Engineer: The target is a ferredoxin from Sphingomonadaceae. Its site is a mostly helical surface with both nonpolar and polar residues.

Target sequence: MAAHRQCVETATYAIGQDRSAESAKRIAILLDCAELCQVTANSMLRKSSQHALLCEACARLCENCAEACLSKDSDAVMRNCATICRDCARACRDMASMRM

Starting minibinder: SALNQPIFAAVMAPITIMIAFKLMNSKDPKVQKLKEKFEKLRAKVTAAIAAVKGGDEENAPSEEEAEELLDELEELLRELEES

Structure prediction before any mutation:
């Protein structure tokens, strides 16, 4: 029993370290997505000739963002985030195919 | 809790894309009147994201401020969908 409990405590510590690194990676994806969405929105409002390039990148990054929201401990807030990101990706792909 | 600020940013920014899409695809005067409200909200979103990314807790929005901003963005998107 003591050895089993020590193994559980060691696994909990290892998971804590992994969650810290995983959280940092998820945070980076979320922030990269947020920043690219702002740049892309500006480009769309200006009707920039570069909108297709930005929208394609934004669509891909929003898909990655949706996956980051749906990690193993997803709750209703994170599932809503994923839904919004998927809707954004779809809008971006539609915009990338449009002529302006 | 440390995850809340990036999650709010990741929700708010995609909403700005959907609002921009509606604004750009409509010539309805009611929709175009909302553009100034959107630009003010987008400026707040930009500032919030920059503060979160830079680790600037003094300028980062509180959870209440982030929730208010998100509520305003969602309300604006809802108004555009009704137009």
């Amino acid at each position: 029993m003591a050895a089993h409990r020590q193994c559980v405590e060691t696994a909990t510590y290892a998971i804590g370290q992994d969650r810290s690194a995983e959280s940092a990676k998820r945070i980076a994806i979320l922030l990269d997505c947020a920043e690219l969405c702002q740049v892309t929105a500006n480009s769309m409002l200006r009707k920039s000739s570069q909108h297709a390039l930005l929208c394609e990148a934004c669509a891909r990054l929003c898909e990655n963002c949706a996956e980051a929201c749906l990690s193993k401990d997803s709750d209703a807030v994170m599932r809503n985030c994923a839904t919004i990101c998927r809707d954004c990706a779809r809008a971006c792909r539609d915009m990338a195919s449009m002529r302006m | 809790s440390a995850l809340n600020q990036p999650i709010f940013a990741a929700v708010m920014a995609p909403i700005t894309i959907m609002i921009a899409f509606k604004l750009m695809n409509s010539k309805d005067p009611k929709v175009q009147k909302l553009k100034e409200k959107f630009e003010k909200l987008r400026a707040k979103v930009t500032a919030a994201i920059a503060a979160v990314k830079g680790g600037d807790e003094e300028n980062a929005p509180s959870e209440e401020e982030a929730e208010e901003l998100l509520d305003e963005l969602e309300e604006l998107l809802r108004e555009l969908e009704e137009s």

Analyst: None of these binders has been made or tested, so structures and outcomes alike are predictions. Binder helix 1 lies along the site, while helix 2 meets target residues including Glu35, Gln38 and Asn42. Each trial mutates the reference, meaning the best binder so far.

Engineer: Is F21L/F38P predicted to bind less well than the starting design?

Analyst: No, comparable binding is expected, and the reference stays. The smaller Leu21 keeps target Met95 but loses Met44, and Pro38 gives up target Leu45. Those phenylalanine contacts appear dispensable.

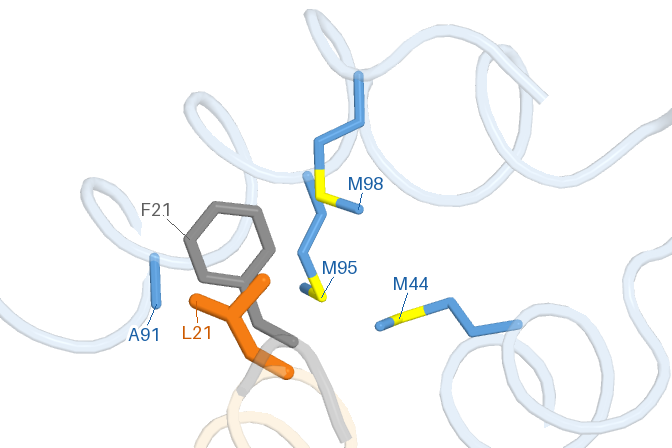
F21L near target Met44 and Met95, with the old side chain gray, the new one orange and target residues blue. Here and below, any dashes link polar atoms that lie close in one sampled model; the text follows the consensus of the predictions, so the two can differ.

Engineer: What is the expected outcome of A20W/K53H?

Analyst: Much weaker binding is predicted, so both are dropped. Binder Ala20 rests against target Leu45, and binder Lys53 forms a salt bridge with target Glu35. The variant cannot be placed reliably, but tryptophan may crowd the interface, and a mostly neutral histidine may forfeit the charge pairing.

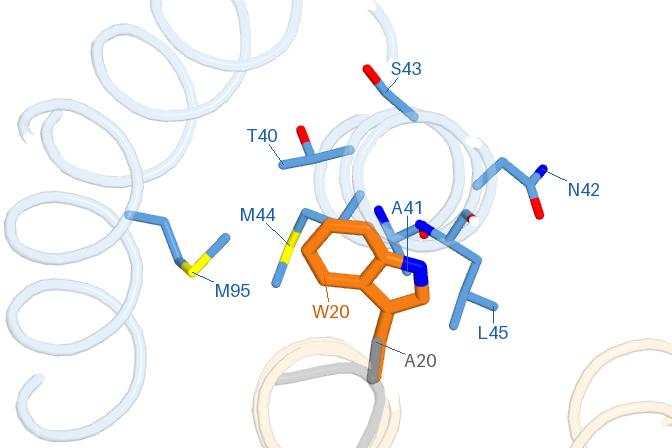
A20W laid onto the earlier pose, near target Ala41, Met44 and Leu45.

Engineer: Does F21Y/T46Q make the binder less effective?

Analyst: No, it is predicted to be more effective, and becomes the reference. Phe21 touches target Met44 and Met95, whereas Tyr21 meets target Ala91, Asp94 and Met95. A hydroxyl-bearing ring may suit that partly polar patch. Gln46 loses threonine's hydrogen bond to target Gln38. Neither mutation can be credited separately.

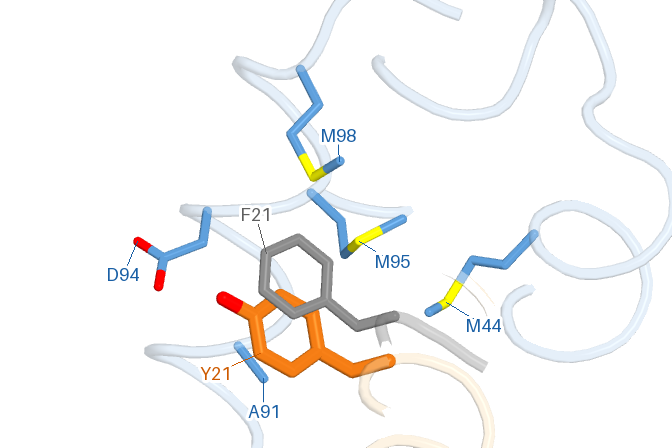
F21Y beside target Met44, Ala91, Asp94 and Met95.

Engineer: Is weaker binding expected from K53R/E67Y?

Analyst: No, similar binding is predicted, so the reference holds. Arg53 keeps the salt bridge to target Glu35, adds one to Asp32 and hydrogen-bonds to the Leu31 backbone. In helix 3, Tyr67 trades a salt bridge with target Arg5 for wider packing. The gains and losses may cancel.

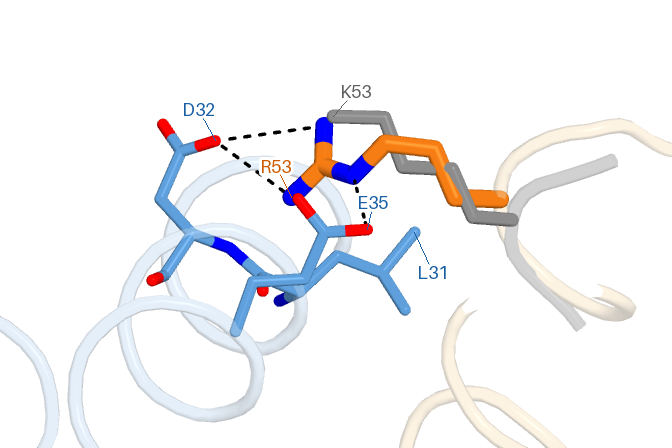
K53R beside target Leu31, Asp32 and Glu35.

Engineer: What is expected of I17Y/Y21M?

Analyst: Greatly diminished binding is predicted, and neither is kept. Binder Ile17 nestles among target Cys37, Thr40, Ala41 and Cys88, where tyrosine may be too large. Met21 also removes the ring lying against target Ala91 and Asp94. Without a dependable pose, the cause is uncertain.

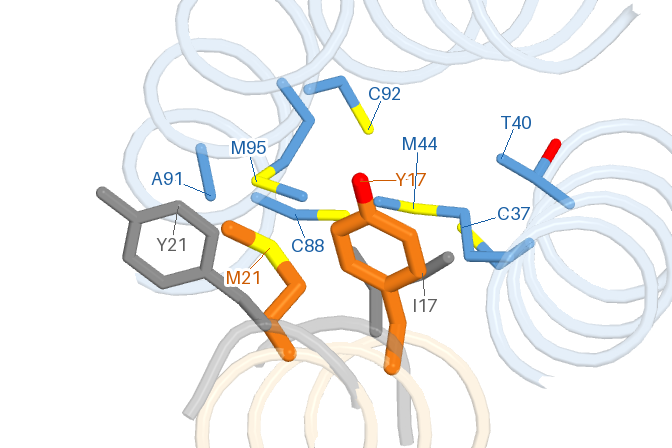
I17Y/Y21M among target Cys37, Thr40, Cys88 and Met95.

Engineer: Does A13F/E39Q render the binder less effective?

Analyst: Yes, far less by prediction, so it is set aside. Binder Ala13 sits against target Ala34 and Cys37, while binder Glu39 only grazes target Leu45. The variant's placement is unresolved, but a ring crowding the space of a methyl group seems the likelier problem.

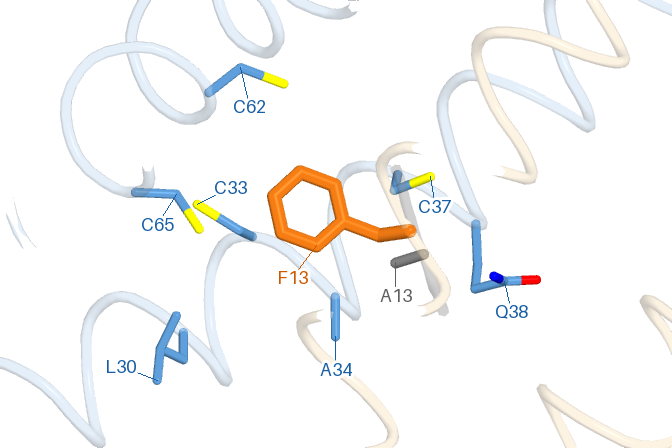
A13F near target Leu30, Ala34 and Cys37.

Engineer: Would A20L/Q46L be expected to bind less well than the reference?

Analyst: No, better binding is predicted, and both carry forward. Where alanine reaches only target Leu45, Leu20 also reaches target Ala41 and Met44, plausibly burying more nonpolar surface. Leu46 settles against target Gln38, which glutamine merely brushes. Either could contribute.

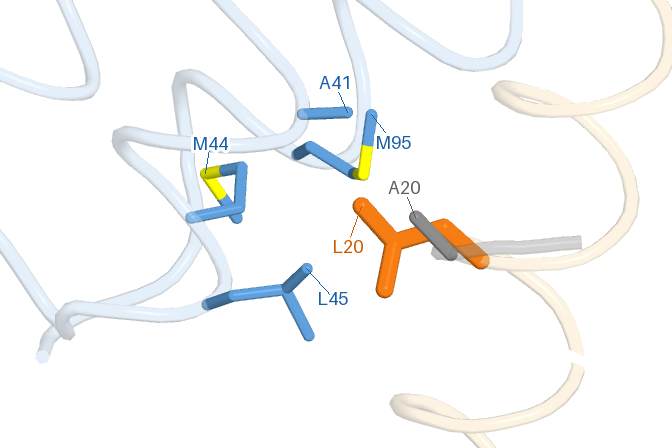
A20L beside target Ala41, Met44 and Leu45.

Engineer: What outcome is expected for I17P/R42Q?

Analyst: A large predicted loss of binding, leaving the reference unchanged. No trustworthy pose emerges. Proline lacks a backbone amide hydrogen and may distort helix 1, besides removing isoleucine's bulk near target Cys37 and Cys88. The shorter Gln42 may miss arginine's hydrogen bond to target Asn42.

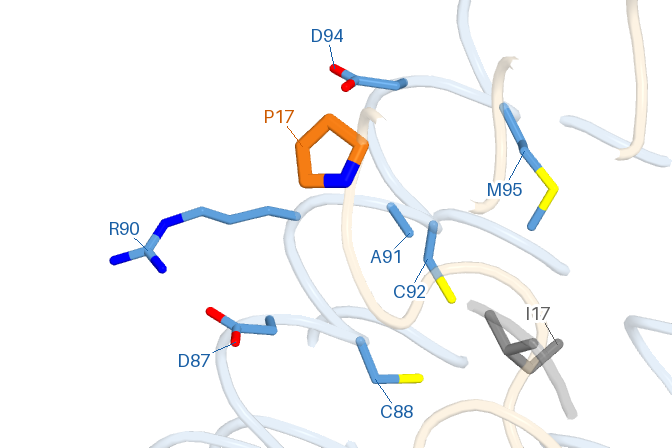
I17P laid onto the earlier pose, with target Cys88, Ala91 and Met95.

Engineer: Does L46Q/D71L make the binder less effective?

Analyst: No, far more effective in the prediction, and this becomes the reference. Position 46 returns to glutamine, loosening its contact with target Gln38. Position 71, in helix 3, has no consistent target contact as aspartate or leucine. The contacts do not explain the gain, though an effect within the binder is possible.

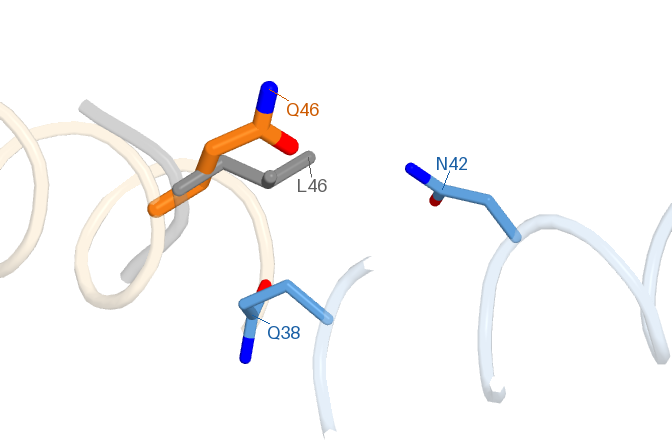
L46Q beside target Gln38 and Asn42.

Engineer: Is weaker binding predicted for A10V/P14F?

Analyst: Yes, much weaker binding is expected, so both are discarded. Ala10 rests on target Leu30, which Val10 only skims. Phe14 keeps proline's contact with target Cys88 but loses Cys37. The binder shifts, and its Met18 leaves target Asp87 and Cys88, suggesting that added bulk prevents close seating.

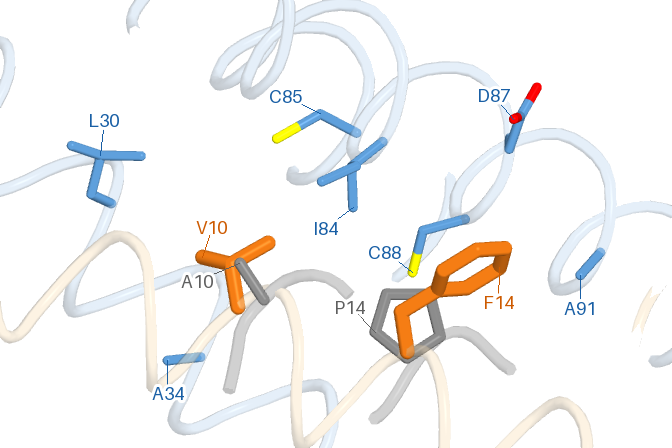
A10V/P14F near target Leu30, Ala34, Ile84 and Cys88.

Engineer: What is the expected binding outcome of L3W/A9S?

Analyst: Predicted binding is sharply diminished, and the reference stays. Neither leucine nor tryptophan at binder position 3 engages the target steadily, and Ser9, like alanine, hardly reaches target Ala34. The pose moves and binder Ile49 loses target Ala34, but the local contacts do not show why.

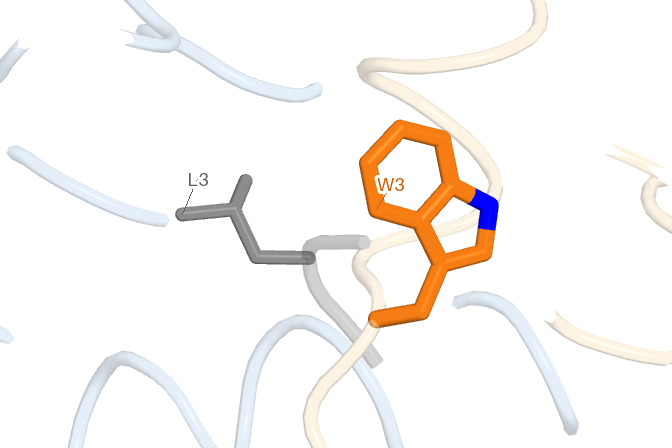
L3W with the old binder laid onto the new pose and no target residue close enough to draw.

Engineer: Does I7T/M18F leave the binder less effective?

Analyst: Yes, it is computed to be far less effective, and is not kept. Binder Ile7 covers target Met78, and binder Met18 lies against target Asp87 and Cys88. Threonine offers less nonpolar surface, and a rigid ring may fit worse than flexible methionine, though no reliable pose confirms either idea.

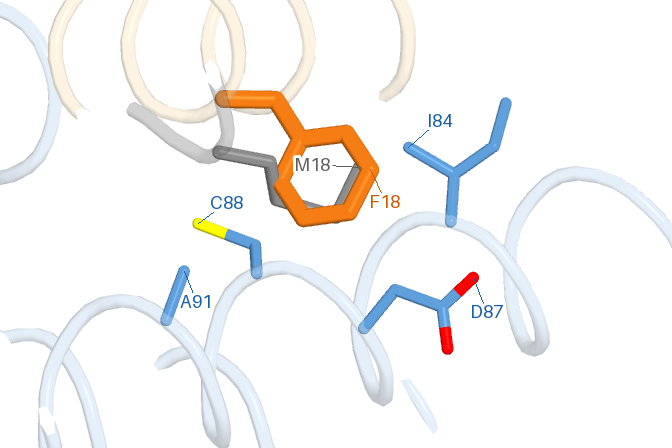
M18F near target Ile84, Asp87 and Cys88.

Engineer: Would P6V/R42L be expected to bind less well?

Analyst: No, comparable binding is predicted, and neither carries forward. Val6 keeps target Ile27 and exchanges Leu31 for Leu30. Leu42 meets target Ala41 instead of Asn42 and Leu45. Binder Gln46 picks up a hydrogen bond to target Asn42, perhaps compensating for the one lost with arginine.

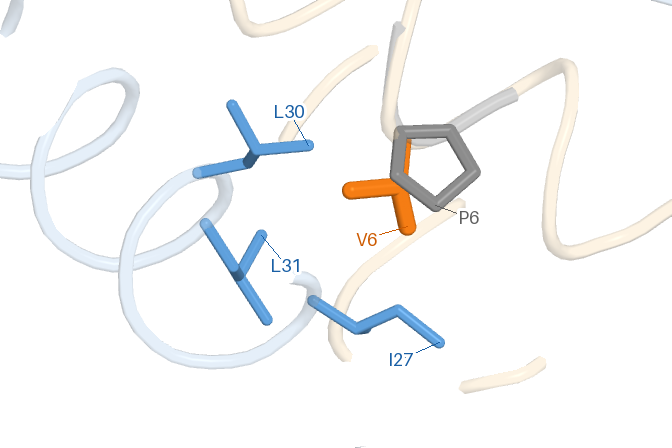
P6V near target Ile27, Leu30 and Leu31, with the old binder laid onto the new pose.

Engineer: What should we expect from L3R/P6L?

Analyst: Diminished binding is predicted, so the reference holds. Arg3 gains a salt bridge to target Asp18, and Leu6 retains target Ile27 and Leu31. However, binder Pro14 loses target Cys37. New contacts at the helix's end may come at the expense of its central fit.

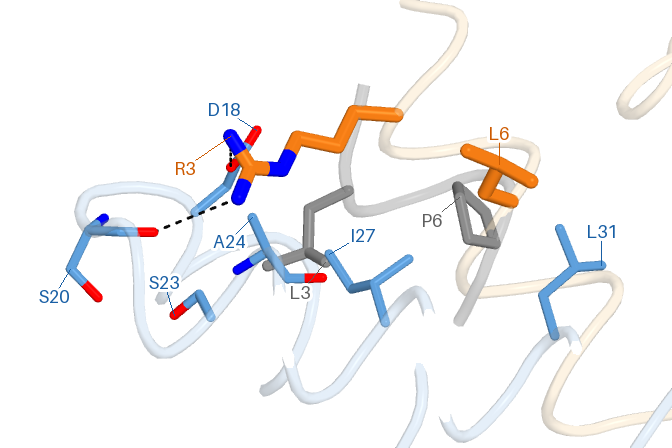
L3R/P6L near target Asp18, Ile27 and Leu31, with the old binder laid onto the new pose.

Engineer: Does Y21H/N25Q render the binder less effective?

Analyst: No, it is modelled as about equally effective, and the reference remains. In this reference, Tyr21 hydrogen-bonds to target Asp94. His21 preserves that bond and the packing against target Ala91 and Met95, though not Met98, so another polar ring seems adequate. Binder position 25 stays peripheral.

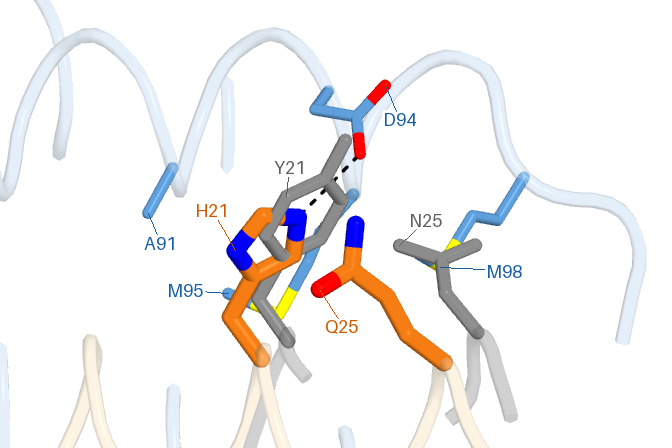
Y21H/N25Q beside target Ala91, Asp94, Met95 and Met98.

Engineer: Is weaker binding expected with P14K/L20I?

Analyst: Yes, far weaker binding is predicted, and both are dropped. Lys14 leaves target Cys37 and extends among Cys62, Cys65, Ile84, Cys85 and Cys88, probably burying a charge without a partner. The beta-branched Ile20 also loses target Met44.

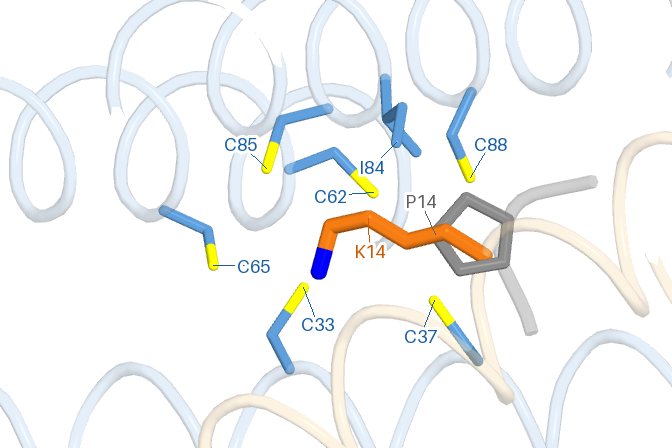
P14K among target Cys37, Cys62, Cys65, Cys85 and Cys88.

Engineer: Which design is best overall?

Analyst: The one carrying A20L/F21Y/T46Q/D71L, predicted to bind far better than the start, with a confidently modelled interface.

Final sequence: SALNQPIFAAVMAPITIMILYKLMNSKDPKVQKLKEKFEKLRAKVQAAIAAVKGGDEENAPSEEEAEELLLELEELLRELEES

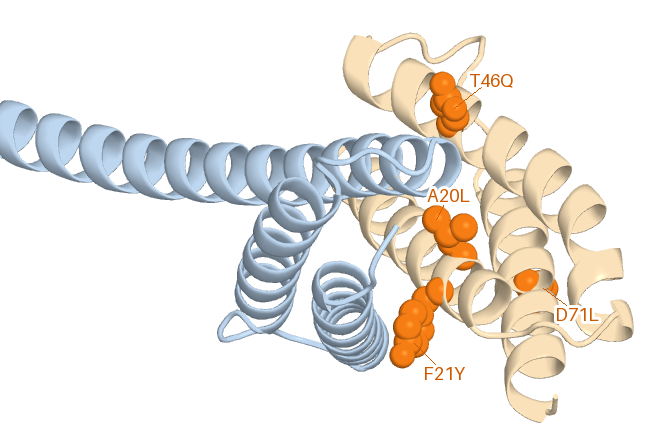
The final complex, with the target pale blue, the binder pale orange and side chains differing from the start as orange spheres.

Engineer: What does this target want from a binder?

Analyst: The predictions favor a closely seated, largely nonpolar helix 1. That means compact Ala10, Ala13 and Pro14 facing target Leu30, Ala34, Cys37 and Cys88, flanked by the binder's hydrophobic Ile7, Val11, Ile15, Ile17, Met18 and Met24. They favor leucine at binder position 20 and a polar ring at 21 beside target Asp94.

On helix 2, Ile49 supplies packing, and lysine or arginine at 53 pairs with target Glu35. Binder Gln46 with Leu71 is favored for unclear reasons. Since mutations come in pairs, individual preferences are inferences, but the predictions argue against aromatic bulk at 13, 14, 17, 18 or 20, charge at 14, proline at 17, and peripheral contacts that disturb the central fit.